Shaping a minibinder for 5-formyltetrahydrofolate cyclo-ligase

The starting design is a 64-residue minibinder that rests two helices against 5-formyltetrahydrofolate cyclo-ligase from Hyphomicrobiales incertae sedis.

Target sequence, possibly one domain of the enzyme: MKIALRSALPDAEAAAAATAAAAHAIQLLGDVKGKTVSLYMPIKGELDPAPLAVKLRTAGAIAALPRVTAGDEPMAFRAWLAGDPLDKGFGGIREPAASAPEVVPDIVLVPLAAFDRRGFRIGYGKGHFDRTLGPLARGQRPFLLGYAYALQEVEEVPRELHDVPLDAVVTETEIIHCNPARDGV

Starting design: QKLTEEEMRQIAREEFREYLDARKAFYGAGDDDDDDLDEEEFEKKFEAFFPVFKKRFEAAQKNQ

Folding the sequences together gives this model.
Amino acid sequence: MKIALRSALPDAEAAAAATAAAAHAIQLLGDVKGKTVSLYMPIKGELDPAPLAVKLRTAGAIAALPRVTAGDEPMAFRAWLAGDPLDKGFGGIREPAASAPEVVPDIVLVPLAAFDRRGFRIGYGKGHFDRTLGPLARGQRPFLLGYAYALQEVEEVPRELHDVPLDAVVTETEIIHCNPARDGV
Amino acid sequence: QKLTEEEMRQIAREEFREYLDARKAFYGAGDDDDDDLDEEEFEKKFEAFFPVFKKRFEAAQKNQ
Repeated sequence: MKIALRSALPDAEAAAAATAAAAHAIQLLGDVKGKTVSLYMPIKGELDPAPLAVKLRTAGAIAALPRVTAGDEPMAFRAWLAGDPLDKGFGGIREPAASAPEVVPDIVLVPLAAFDRRGFRIGYGKGHFDRTLGPLARGQRPFLLGYAYALQEVEEVPRELHDVPLDAVVTETEIIHCNPARDGV
Repeated sequence: QKLTEEEMRQIAREEFREYLDARKAFYGAGDDDDDDLDEEEFEKKFEAFFPVFKKRFEAAQKNQ
């Protein structure tokens, strides 16, 4: 599984998209110095956040990665510097060491399978992000940034009762400000 | 005003090298066969990258 993800390096279109999306994300996020930004380890051809991670570090942001916790609990976010050791988590997905400092993110990059312009998304499998975003939003809500290819946009994602909408989505082609205006979501 | 193809290729090459470096930094000590490309493999992959970069660049100019 993880071999296939790493072996997809580099599709010319994936490389160009990752670079362009990173530029859009930096433009959107503005001054990130001292802010904690949670990234993700991509699976199944997800948009590669690596170029954005470098730009965020250069701008003085603190990177974090999610770590799967026991059972069905929300994921924890832990500080992570590029080059820090990663554990092999459940399913072989790389995650920060349990000893890494736990942090509260200001910004969370959210991987997704599909999204709409209102900020609703369809995720993958196990629901880790779904279980994480609800509790996170009830606390001090971070900026929730969908990070995706433009082709992952759909006209409308079916709403679920407890869905937490994204604040924006960045793709290789644009910055989408998801303005549910809290009126529809 | 307008970039020559040579200038555009120079910019694209820098972006592509930065992309590869970013992946190496982010994914770290992963024992991936693709972590360090020799010069020949780099150029092969760059030649696939450049047309995509150029198409994006030209599309941005049309929006001017």

The binder's first helix sets F26 among the target's L39, M41, P49, A50, A53 and W80, while binder R23 and Y27 engage target D48. Its second helix meets an alanine-rich target helix around A15 and A16. All structures and outcomes here come from computational prediction, with nothing measured in an assay. Each trial is compared with the parent sequence, the best design so far.

The first trial is F49→H + V52→A. Binder F49 lies against target A15 and A16, and V52 against target E13 and A16. With these changes made, predicted recognition of the target improves, and both are kept. H49 hydrogen-bonds to the backbone of target D11 and touches A12, while A52 stays on target E13. Binder F53 now reaches target A15 and A16, and binder R56 reaches A20, so the smaller side chains may let the helix settle differently.

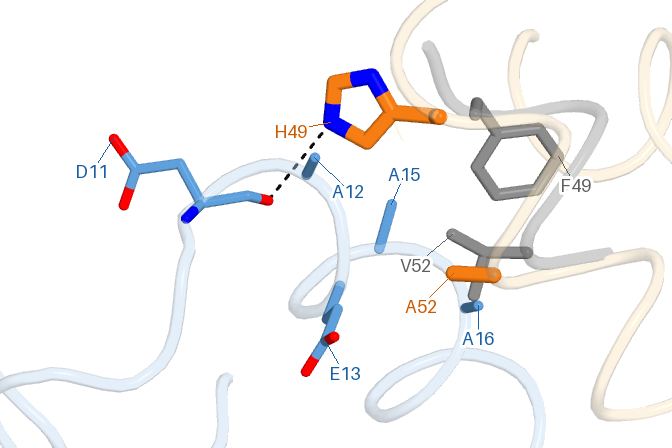
F49→H + V52→A beside target D11, A12, E13, A15 and A16, with old side chains gray, new ones orange and target residues blue. Only one of the repeated predictions is pictured each time, with dashes for its possible hydrogen bonds; a bond that most other predictions lack is treated as absent in the text.

Next comes F26→L + F53→M, replacing the binder rings in the target's W80 pocket and on its A15 and A16. The predicted effect on binding is a large reduction. No reliable pose emerges, so there are no new contacts to read. Both replacements are hydrophobic, which suggests that size and shape matter at one or both sites.

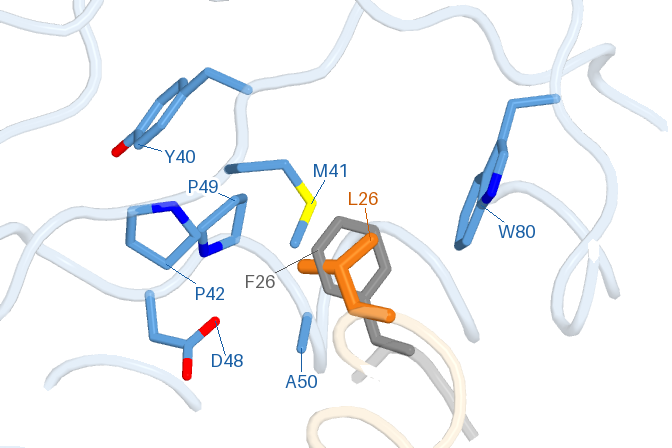
F26→L with target Y40, M41, P42, D48, P49, A50 and W80.

In A25→E + D32→A, binder A25 only grazes target A82, and the loop residue D32 has no lasting contact. With this pair, predicted affinity rises, and the variant becomes the parent sequence. E25 lies against target V54 and forms a salt bridge with R57, while A32 stays clear of the target. The new charge pair is the likelier cause, though the changes are not tested apart.

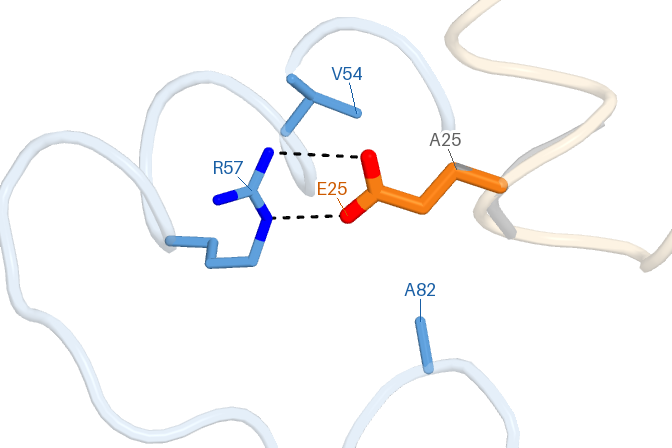
A25→E with target V54, R57 and A82.

A48→L + F53→R alters a binder alanine that brushes target A12 and the ring covering target A15 and A16. The computed verdict is destabilizing for binding. L48 still only brushes target A12, R53 hardly reaches A16, and binder R56 leaves target A20. An alanine surface offers arginine no charge partner and probably suits a flat ring better.

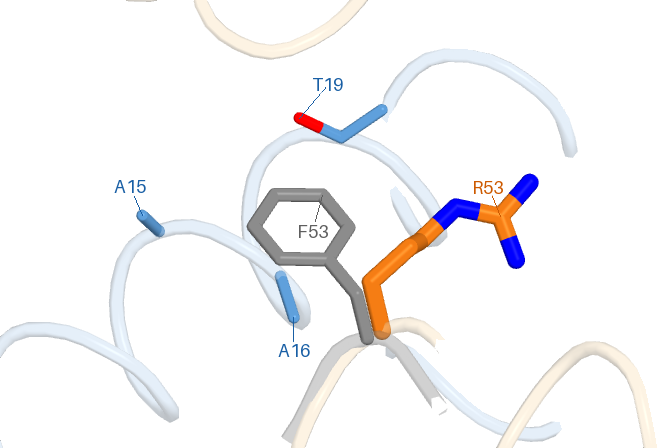
F53→R with target A15, A16 and T19.

Y19→R + D31→T replaces a binder tyrosine spanning target A15, A18 and P51, and a loop aspartate now paired with target R94. Recognition is predicted to deteriorate. R19 keeps only target A15, and T31 makes no stable contact. The lost packing, the lost salt bridge or both could be responsible.

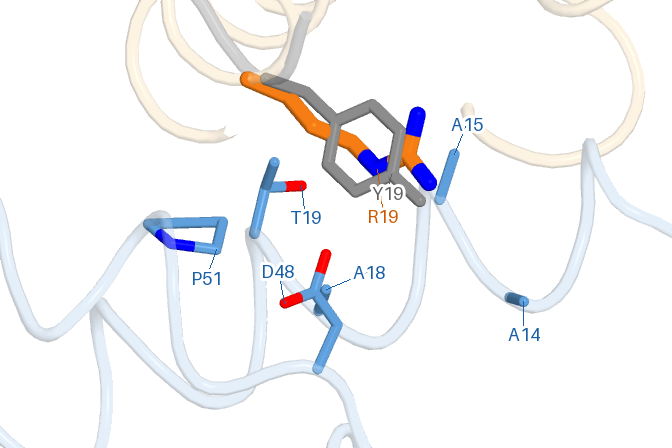
Y19→R with target A15, A18, T19, D48 and P51.

E25→D + Y27→I shortens the binder's partner for target R57 and replaces a tyrosine that contacts target M41, P42 and A50, hydrogen-bonds to D48 and bonds through its backbone to R94. The modelled effect is a large drop in binding. D25 retains the salt bridge but trades target V54 for A82. I27 merely skims target M41 and R94, with both hydrogen bonds gone, making position 27 the stronger suspect.

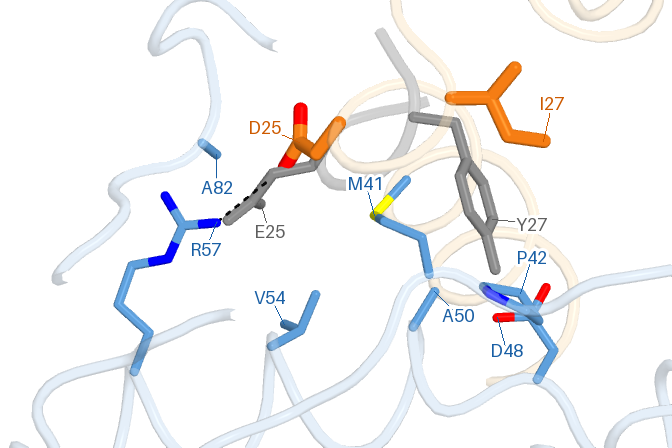
E25→D + Y27→I with target M41, P42, D48, V54 and R57.

In A52→V + R56→F, the outgoing binder residues touch target E13 and A20, respectively. Predicted affinity falls. V52 adds target A12, and F56 spreads over target A16, A17, A20 and E172, although binder F16 loses target A15. The extra bulk may disturb how the helices sit, but the contacts give no clear explanation.

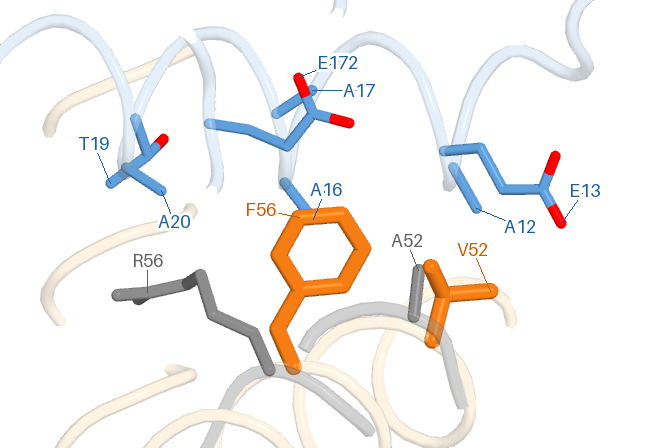
A52→V + R56→F with target A12, E13, A16, A17, A20 and E172.

E15→T + Y19→H changes the binder's contact with target T19 and its ring over target A15, A18 and P51. The pair is computed to be strongly destabilizing for binding. T15 still touches target T19. H19 gains hydrogen bonds to target D48 and the A15 backbone but gives up A18, and binder F53 shifts from target A15 to A12. As with arginine at 19, the tyrosine's broad coverage may be what is missing.

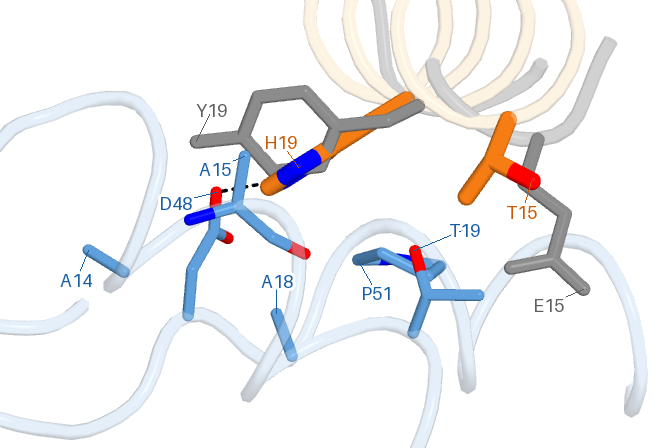
E15→T + Y19→H with target A15, A18, T19, D48 and P51.

F26→L + F53→A returns to the binder rings in the W80 pocket and on target A15 and A16. With both replaced, predicted recognition deteriorates sharply. L26 touches target A50, A53 and W80 but not L39, M41 or P49, and binder A53 scarcely meets target A16. Leucine appears to fill only part of the pocket, though its share of the loss is unknown.

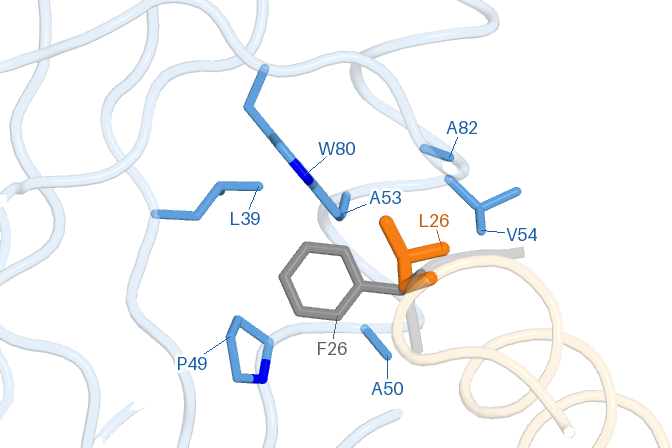
F26→L with target L39, P49, A50, A53 and W80.

E25→Y + F53→Q replaces the binder glutamate on target V54 and R57, along with the ring on target A15 and A16. The expected effect is a reduction in binding. Y25 lies across target A53, V54, R57 and A82 but cannot form a salt bridge, and Q53 makes only glancing contact with target A16 and T19. Wider packing at 25 apparently does not offset these losses.

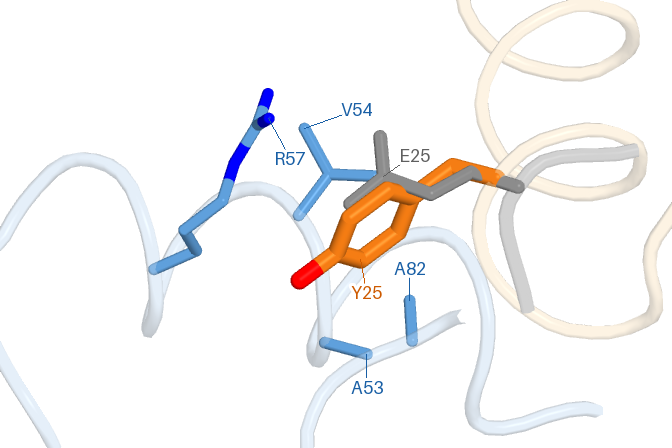
E25→Y with target A53, V54, R57 and A82.

Y27→H + H49→Y swaps the binder tyrosine beside target M41, P42, D48 and A50, and the histidine now touching target A12 and bonded to its backbone. With this swap, computed affinity falls. H27 keeps target P42 and the hydrogen bonds to D48 and R94, but loses M41 and A50. Y49 moves onto target A15 and A16, which binder F53 vacates, suggesting that the two rings compete for one patch.

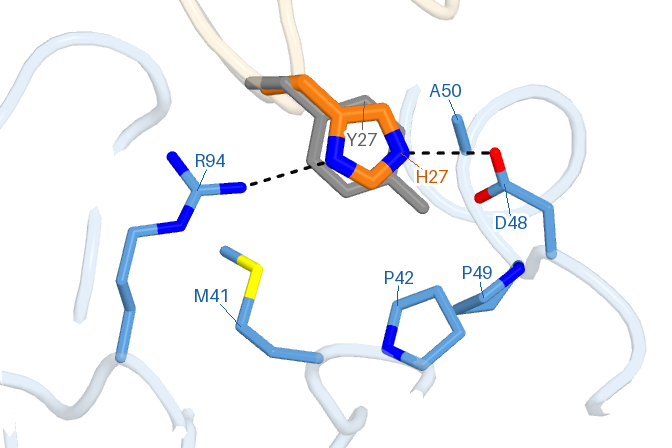
Y27→H with target M41, P42, D48, A50 and R94.

E25→A + A52→V restores two starting residues, replacing the binder's partner for target R57 and its alanine on target E13. The predicted verdict is destabilizing. A25 loses the salt bridge and only grazes target V54, A82 and G83, while V52 again adds target A12. This fits a useful charge at 25, a preference for a small residue at 52, or both.

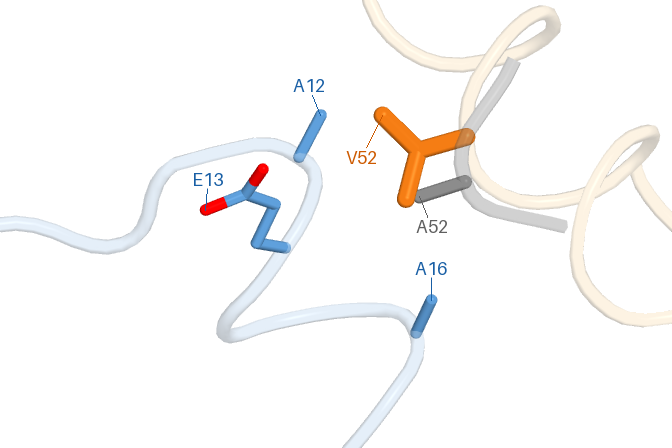
A52→V with target A12, E13 and A16.

Y27→H + R56→L changes the binder tyrosine bonded to target D48 and the arginine resting on target A20. Predicted recognition improves, and this becomes the parent sequence. H27 again holds its hydrogen bonds, L56 settles on target A16 and E172, and binder F53 extends to target T19. Histidine at 27 has now appeared in both a loss and a gain, so the difference probably lies in its companions: leucine at 56 seems to leave F53 in place, whereas tyrosine at 49 displaces it.

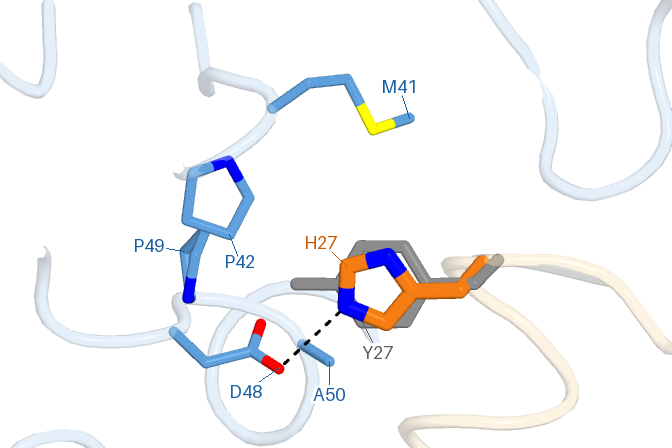
Y27→H with target M41, P42, D48, P49 and A50.

In E15→I + A52→R, binder E15 starts on target T19, and A52 on target A12 and E13. The modelled effect is weaker binding. I15 moves to target A15, and R52 forms a salt bridge with target E13. However, binder F53 loses target A16 and T19, and binder A22 loses V54. The shifted packing may cost more than the new charge pair supplies.

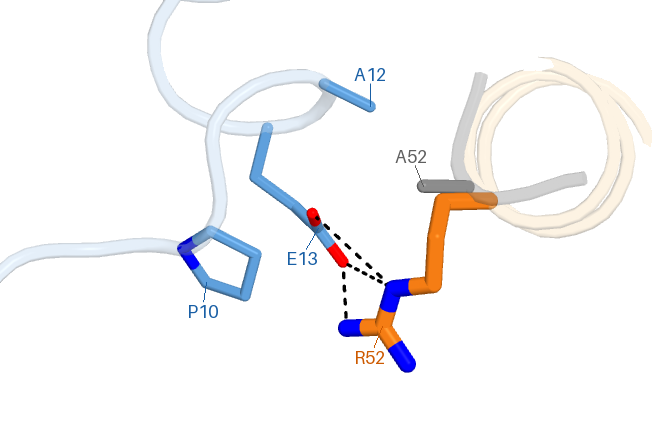
A52→R with target P10, A12 and E13, the old binder overlaid on the new pose.

E6→A + A12→S changes two residues of the binder's first helix, neither in lasting contact with the target. Predicted affinity stays about where it was, and the parent sequence is retained. The new side chains also stay off the interface, which probably explains the indifference.

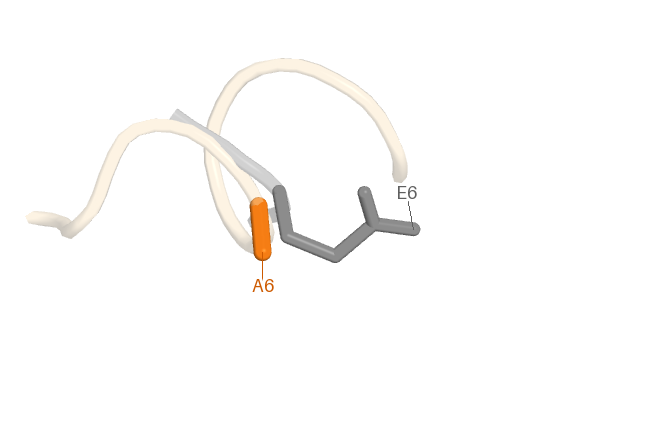
E6→A, with no target residue near enough to draw.

The best design overall carries A25→E + Y27→H + D32→A + F49→H + V52→A + R56→L. Its predicted binding is far better than the starting design's, and its interface is modelled with confidence.

Final design: QKLTEEEMRQIAREEFREYLDARKEFHGAGDADDDDLDEEEFEKKFEAHFPAFKKLFEAAQKNQ

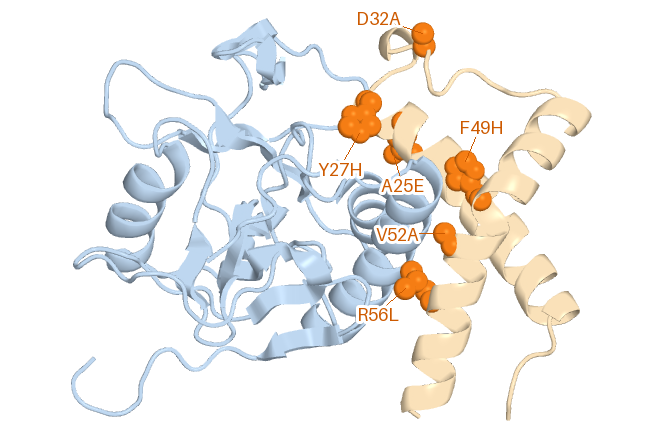
The final complex, with the target pale blue, the binder pale orange and side chains that differ from the start as orange spheres.

Although every change comes paired with another, the predictions favor a consistent pattern. Aromatic residues carry the packing: binder F26 in the target's W80 pocket, Y19 across target A15, A18 and P51, and F53 on target A15, A16 and T19. Around them, binder R23 and a hydrogen-bonding ring at 27 engage target D48, while binder E25 and D31 pair with target R57 and R94. On the binder's second helix, the favored combination is histidine at 49, alanine at 52 and leucine at 56. The predictions argue against replacing the three packing rings, losing the hydrogen bonds at 27 or the charge at 25, and adding bulk around F53, even when that bulk makes new contacts.